Biochemist: The target is DprA-like DNA processing chain A from an unclassified Caudoviricetes virus, possibly just one domain of it. Its sequence is: MTRVLVTGGRHYEDEQRVILELAKFVARYGETLIVIHGDCPTGADRFANTFCETFKVPMLKWPAKWDQFGKSAGYRRNAHMLKYGQPTHGLVFPGGEGTAHMRKLMEDDGDIDVCVIP

The starting binder is a nanobody, numbered sequentially rather than by an antibody scheme: QVQLQESGGGLVMTGGSLRLSCAVSGRTSSIKIMAWFRQAPGKEREFVSGMIPKYDVPYSADSVKDRFTISRDKTKNTVYLQMNSLKPEDTAVYYCAASTSNSLGLSQRAKYIDYWGQGTQVTVSS

A model of the two together, with the target as the first chain:
Amino acid sequence: MTRVLVTGGRHYEDEQRVILELAKFVARYGETLIVIHGDCPTGADRFANTFCETFKVPMLKWPAKWDQFGKSAGYRRNAHMLKYGQPTHGLVFPGGEGTAHMRKLMEDDGDIDVCVIP
Amino acid sequence: QVQLQESGGGLVMTGGSLRLSCAVSGRTSSIKIMAWFRQAPGKEREFVSGMIPKYDVPYSADSVKDRFTISRDKTKNTVYLQMNSLKPEDTAVYYCAASTSNSLGLSQRAKYIDYWGQGTQVTVSS
Repeated sequence: MTRVLVTGGRHYEDEQRVILELAKFVARYGETLIVIHGDCPTGADRFANTFCETFKVPMLKWPAKWDQFGKSAGYRRNAHMLKYGQPTHGLVFPGGEGTAHMRKLMEDDGDIDVCVIP
Repeated sequence: QVQLQESGGGLVMTGGSLRLSCAVSGRTSSIKIMAWFRQAPGKEREFVSGMIPKYDVPYSADSVKDRFTISRDKTKNTVYLQMNSLKPEDTAVYYCAASTSNSLGLSQRAKYIDYWGQGTQVTVSS
């Protein structure tokens, strides 16, 4: 199973780039691919979600519990995505502190193939 | 009611280049995914390259990803396969293919393709 975790900023606007990078993963890994993302309603997560719905790619969503944990909800969700999502690959689009946090978690894991998009 | 017509096949030397064309006609608005497949003697039809016409996004199988590029010319309703750095193992009949399904994964399997061209022979010699 190939599990690619998509992360990136909530203001990331390049939907074309998200589609391109995910289509490459589908071409390489085929029906064994699952996309993991944080289910943010904007930015890279939204584009990944739309891609998977449109092109019938399985996905696992990890929304942050902002009402319960406030400002720390994003970081808690990132830790849960790593621990329970068990990504094999990371696809990192430009973003802010939450994106940097998720990237660092994946890089520190040591077993995740992380691709950073400039 | 989609018709696909390939052209551009032929004999080429190892290391050479070739561009295949696929003229697309009929009810093309139903097409969600365009692709190229190939079939070498004694082998099954295998996926080579695909594209999502709505976004003009190409993708290719690992075996050819750095050498083959699918593209299209909307004004001519033509899809191309640019093949560079050709090797003898690329020798095959190449087929233009179209799917009316949005499933990218299934559209890489010949069984789930809705429309096929007649094929064009590519032969790569030493």

Where does it sit?

Structural biologist: The structures and binding changes here are all computed, not measured in the lab. The nanobody's CDR2 and CDR3 loops lie against helices and adjoining loops of the target. There the target offers nonpolar side chains, including I19, L20, A23, V26, A27, F51 and F55, alongside charged R28, E31 and K56.

Biochemist: Taking the starting nanobody as the running best, which direction does predicted binding move with Y55→F?

Structural biologist: Downward, in the prediction. The binder's Y55, in CDR2, rests against target I19 and F55 and has a backbone hydrogen bond with target Q16. Phenylalanine keeps the ring, yet this candidate cannot be placed reliably. That suggests the hydroxyl matters, though how is unclear.

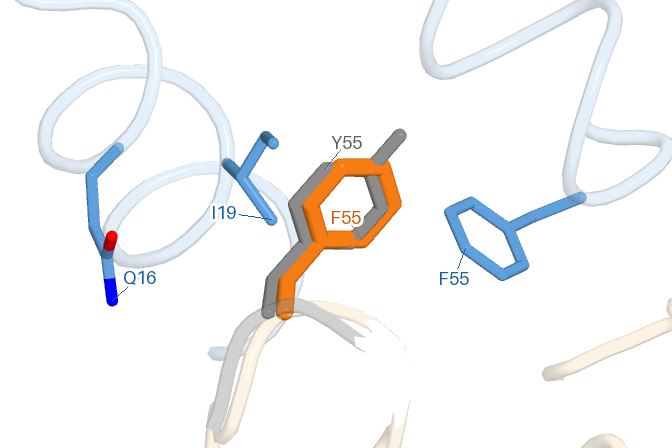
Binder Y55→F near target Q16, I19 and F55, with the old side chain gray, the new one orange and target residues blue. Each close-up shows one of several predicted models, with close polar atoms joined by dashes; some don't hold up in repeat predictions, and the text doesn't count them.

Biochemist: Hypothetically, would V57→I make the nanobody's modelled binding worse or better?

Structural biologist: Far worse, as modelled. V57 in CDR2 nestles against target I19 and L20. Isoleucine is just as suited to nonpolar company but is a carbon larger, and no convincing complex emerges. The space may be too snug for it.

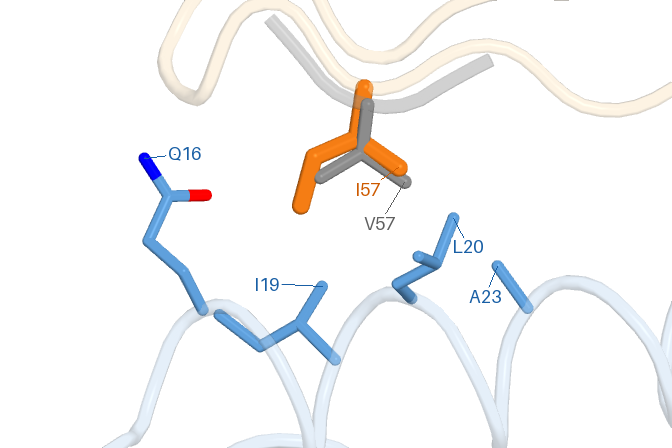
Binder V57→I with target Q16, I19, L20 and A23.

Biochemist: Does L106→R represent an improvement?

Structural biologist: No, predicted binding is about the same, so leucine stays. This CDR3 residue only grazes target E31. Arginine could in principle pair with that acid, but it too remains at the fringe.

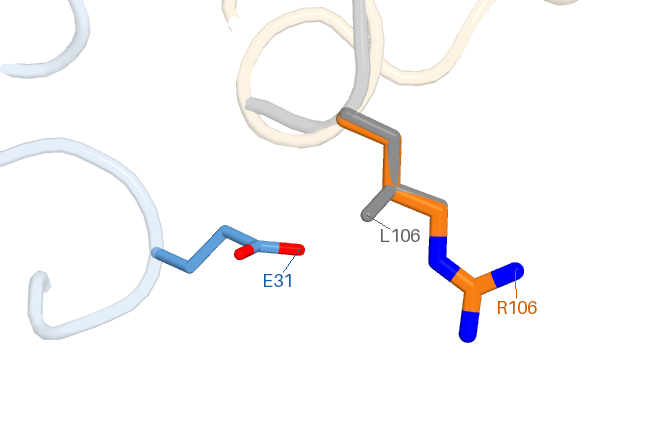
Binder L106→R beside target E31.

Biochemist: Should S101→A be avoided?

Structural biologist: Yes, predicted binding drops. S101 in CDR3 hardly reaches target K56, yet removing its hydroxyl leaves the binder's placement uncertain. So faint a contact doesn't explain the loss; perhaps serine helps shape the loop.

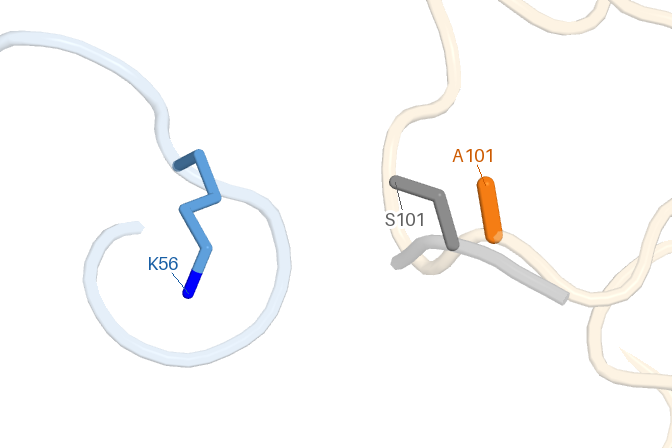
Binder S101→A beside target K56.

Biochemist: Is the L106→M candidate predicted to bind less well than the running best?

Structural biologist: Yes, much weaker binding is predicted. Methionine replaces branched leucine with a flexible nonpolar chain, and the candidate has no dependable fit. Leucine's glancing contact with target E31 gives no clue why, particularly as arginine is tolerated.

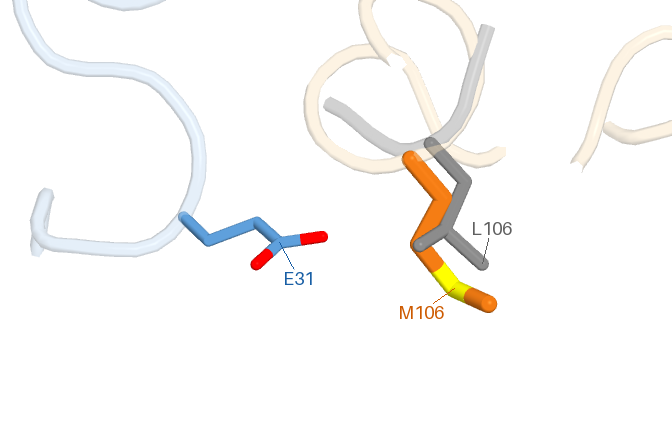
Binder L106→M beside target E31.

Biochemist: Is Y59→V expected to enhance affinity or reduce it?

Structural biologist: It is expected to reduce it sharply. Y59 in CDR2 lies over target A23 and A27, whose small side chains leave room for a broad ring against the helix. With valine the complex is poorly defined, plausibly because it cannot span that patch.

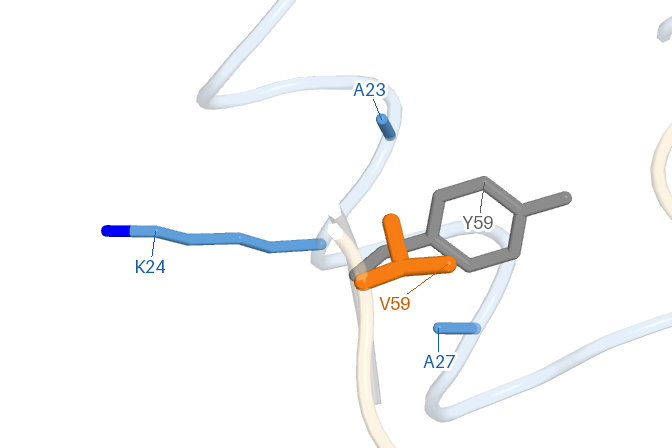
Binder Y59→V with target A23, K24 and A27.

Biochemist: Which way does computed binding move with N102→D?

Structural biologist: The prediction moves downward. N102 in CDR3 leans on target F55. Aspartate has nearly the same shape but gives no trustworthy arrangement. A negative charge may be costly to shield from water beside that aromatic ring.

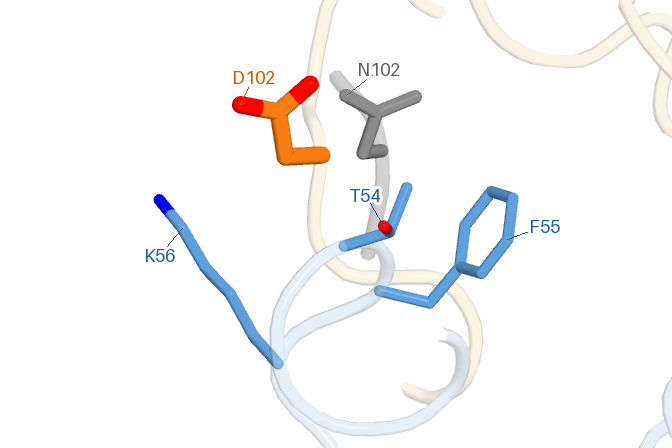
Binder N102→D with target T54, F55 and K56.

Biochemist: Would L106→Y be expected to make for a worse binder or a better one?

Structural biologist: Worse, by the computation. A bulky ring replaces the leucine that skims target E31, and the binder's position becomes doubtful. Size alone is an unlikely cause, since long arginine is accommodated. The starting nanobody remains the running best.

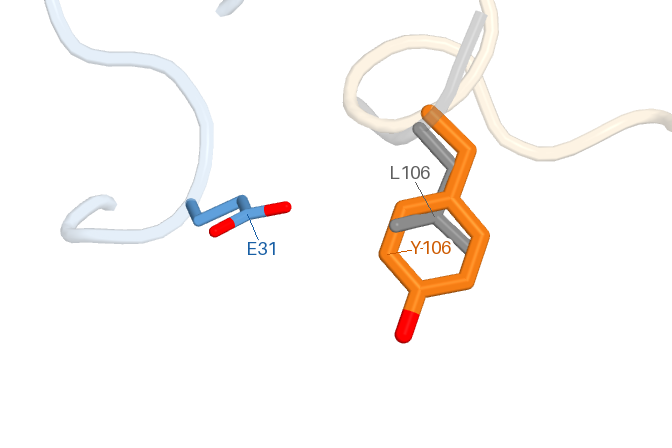
Binder L106→Y beside target E31.

Biochemist: Is S103→N an improvement in modelled binding?

Structural biologist: Yes, a predicted improvement, and it is carried forward. Asparagine sits against target K56, as serine does. The difference appears next door in CDR3, where L104, already touching target V26, F51 and F55, now also reaches A23 and forms a backbone-to-backbone hydrogen bond with target F55. Asparagine may help by settling the loop so that its neighbor fits more closely.

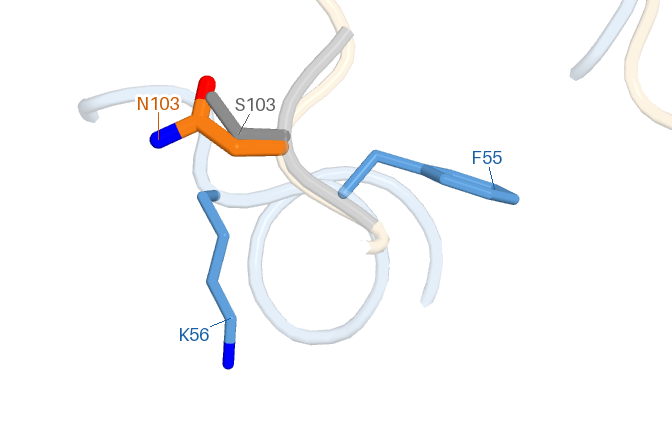
Binder S103→N with target F55 and K56.

Biochemist: Is R109→L a change to avoid?

Structural biologist: Yes, computed binding falls steeply. R109 in CDR3 forms a salt bridge with target E31. Leucine is shorter and wholly nonpolar, and the candidate finds no clear seat. It may be a poor neighbor for the acid.

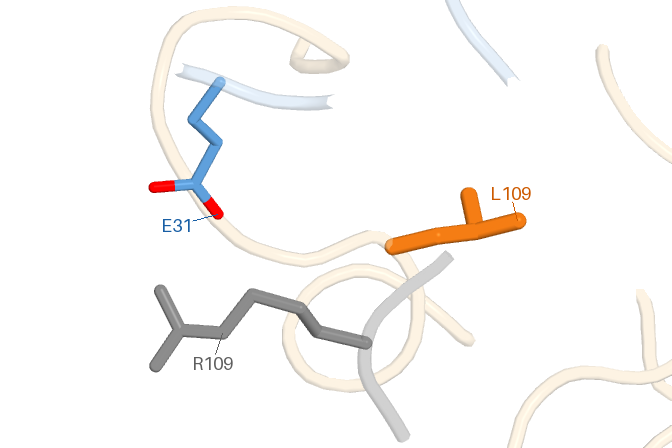
Binder R109→L beside target E31, with the variant laid onto the earlier design's pose.

Biochemist: Is R109→G expected to give weaker binding than the running best?

Structural biologist: Yes, far weaker binding is predicted. Glycine removes the side chain that pairs with target E31, and no reliable complex results. It could also loosen the loop, but what it shares with leucine is the lack of a long side chain with a polar end.

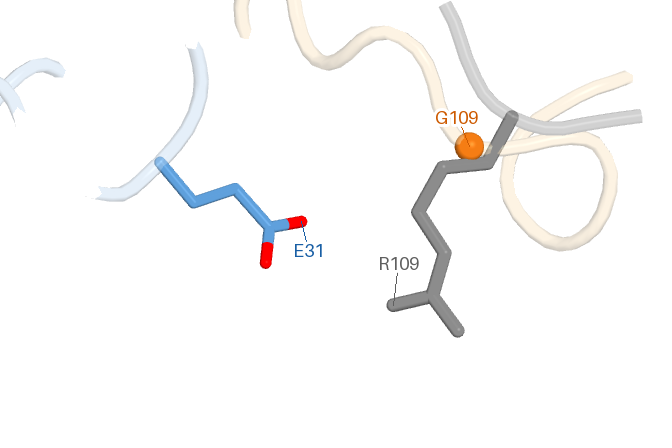
Binder R109→G beside target E31.

Biochemist: Is Q108→L expected to be affinity-enhancing or affinity-reducing?

Structural biologist: It is expected to be strongly enhancing, and it joins N103 in the running best. Q108 in CDR3 hydrogen-bonds to the backbone of target V26 in the starting complex, but by this stage it simply rests on target A27. Leucine covers both V26 and A27. A nonpolar side chain probably suits this stretch of helix better than an amide, which needs polar partners.

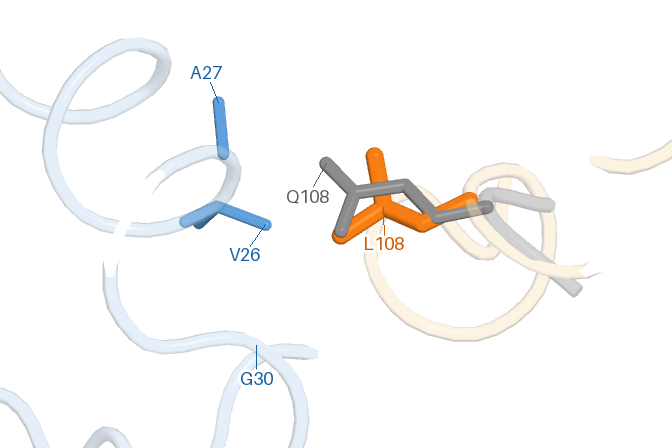
Binder Q108→L with target V26, A27 and G30.

Biochemist: Where does computed binding go with R109→Y?

Structural biologist: Nowhere; the prediction stays about flat, and arginine is retained. Tyrosine only brushes target E31, so the salt bridge appears dispensable. Its size and polar tip might supply something leucine and glycine lack. However, this candidate also carries L108, which could make the position more forgiving.

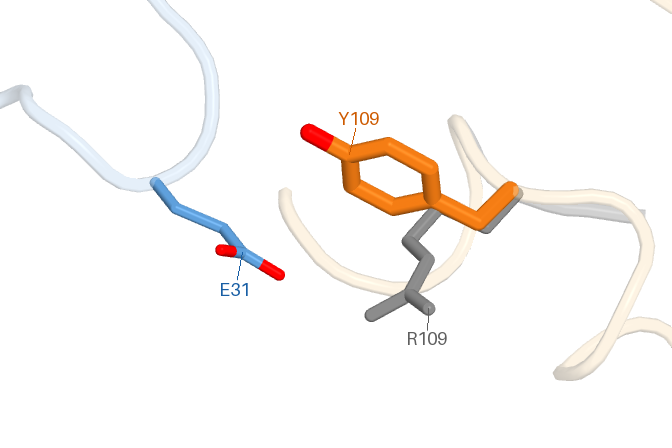
Binder R109→Y beside target E31.

Biochemist: Hypothetically, would D56→S make predicted binding worse or better?

Structural biologist: Neither, as modelled, so aspartate stays. The binder's D56 in CDR2 makes only marginal contact with target Q16, and serine does likewise. The negative charge seems to contribute little at this edge.

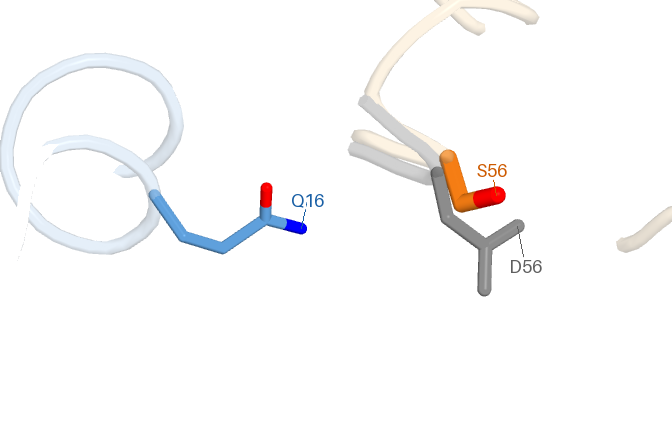
Binder D56→S beside target Q16.

Biochemist: Does L108→Y improve on the running best?

Structural biologist: No, it is a large predicted regression. Leucine fits against target V26 and A27, whereas tyrosine leaves the docking unresolved. Its long, rigid ring and hydroxyl may be too much for a spot that suits a compact nonpolar group.

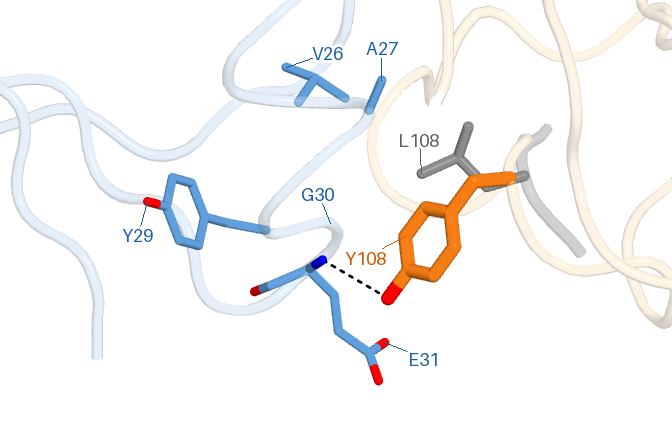
Binder L108→Y with target V26, A27, Y29, G30 and E31.

Biochemist: Should G105→I be avoided?

Structural biologist: No, it boosts predicted binding and is kept alongside N103 and L108. G105 in CDR3 has no side chain and scarcely meets target V26. Isoleucine extends to G30, E31 and V57 in the target's loops, apparently filling space that glycine leaves empty.

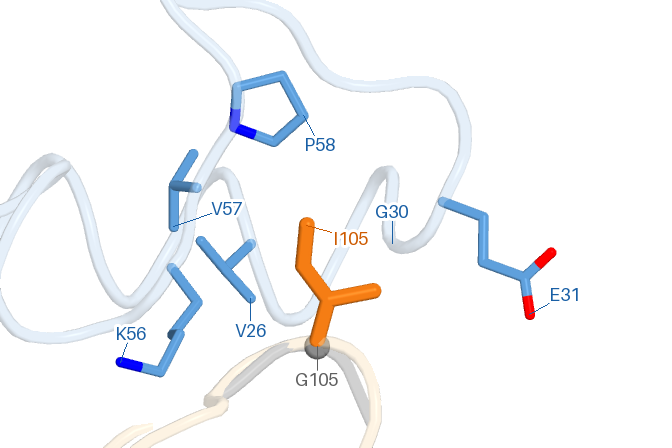
Binder G105→I with target V26, G30, E31, K56, V57 and P58.

Biochemist: Is the Y59→P candidate predicted to bind less well than the running best?

Structural biologist: Yes, much weaker binding is expected, so tyrosine stays. Proline gives up the ring's contact with target A23 and A27 and only skirts L20 and K24. The interface also shifts: the binder's framework F47 meets target A27, while its L108 leaves A27 for target G30. As with valine, losing the ring is a likely cause, and proline may distort the backbone too.

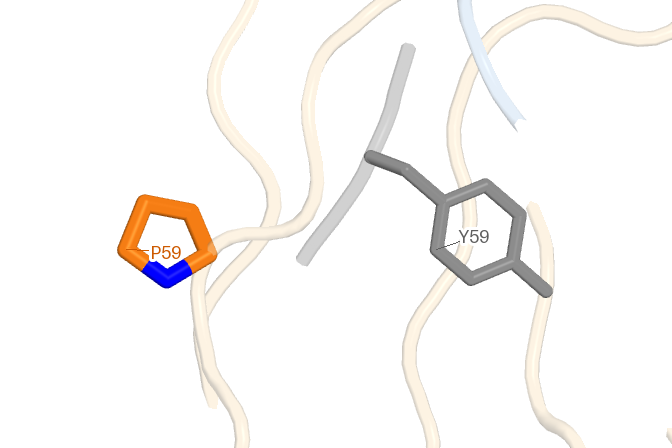
Binder Y59→P, with the old binder laid onto the new pose.

Biochemist: Which design comes out best overall?

Structural biologist: The one carrying S103→N + G105→I + Q108→L, all in CDR3. It is predicted to bind far better than the start, and its interface is modelled with confidence. Its sequence is: QVQLQESGGGLVMTGGSLRLSCAVSGRTSSIKIMAWFRQAPGKEREFVSGMIPKYDVPYSADSVKDRFTISRDKTKNTVYLQMNSLKPEDTAVYYCAASTSNNLILSLRAKYIDYWGQGTQVTVSS

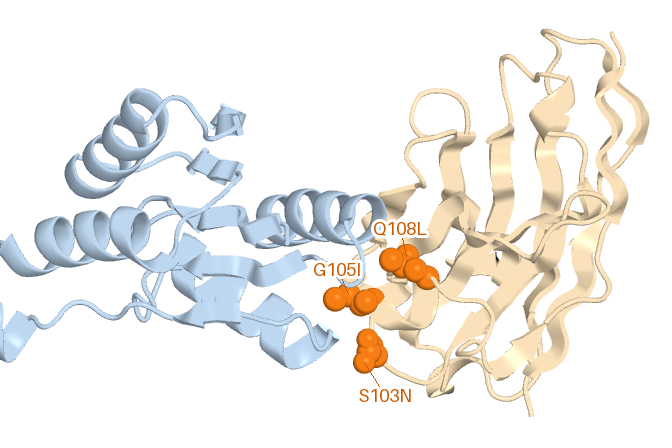
The whole final complex, with the target pale blue, the binder pale orange and the side chains of S103→N + G105→I + Q108→L as orange spheres.

Biochemist: So what does this target want from a binder?

Structural biologist: The predictions favor closely fitted nonpolar cover for its helices. In CDR2, that means I52 and Y55 on target F55, a small valine at 57 against target I19 and L20, and a tyrosine ring at 59 across target A23 and A27. In CDR3, L104 reaches target A23, V26, F51 and F55, apparently helped by asparagine at 103. Leucine at 108 on target V26 and A27 brings the largest predicted gain, and isoleucine at 105 extends the contact onto the target's loops.

Around that core, binder D62 pairs with target R28 and binder R109 with target E31, although tyrosine does about as well at 109 with L108 present.

In the binder, the predictions argue against extra bulk at 57, tyrosine at 108, losing the ring at 59, aspartate at 102, leucine or glycine at 109, and removing the hydroxyls of Y55 or S101. They also favor caution where contact is faint: position 56 accepts serine and 106 accepts arginine, but methionine or tyrosine at 106 weakens predicted binding.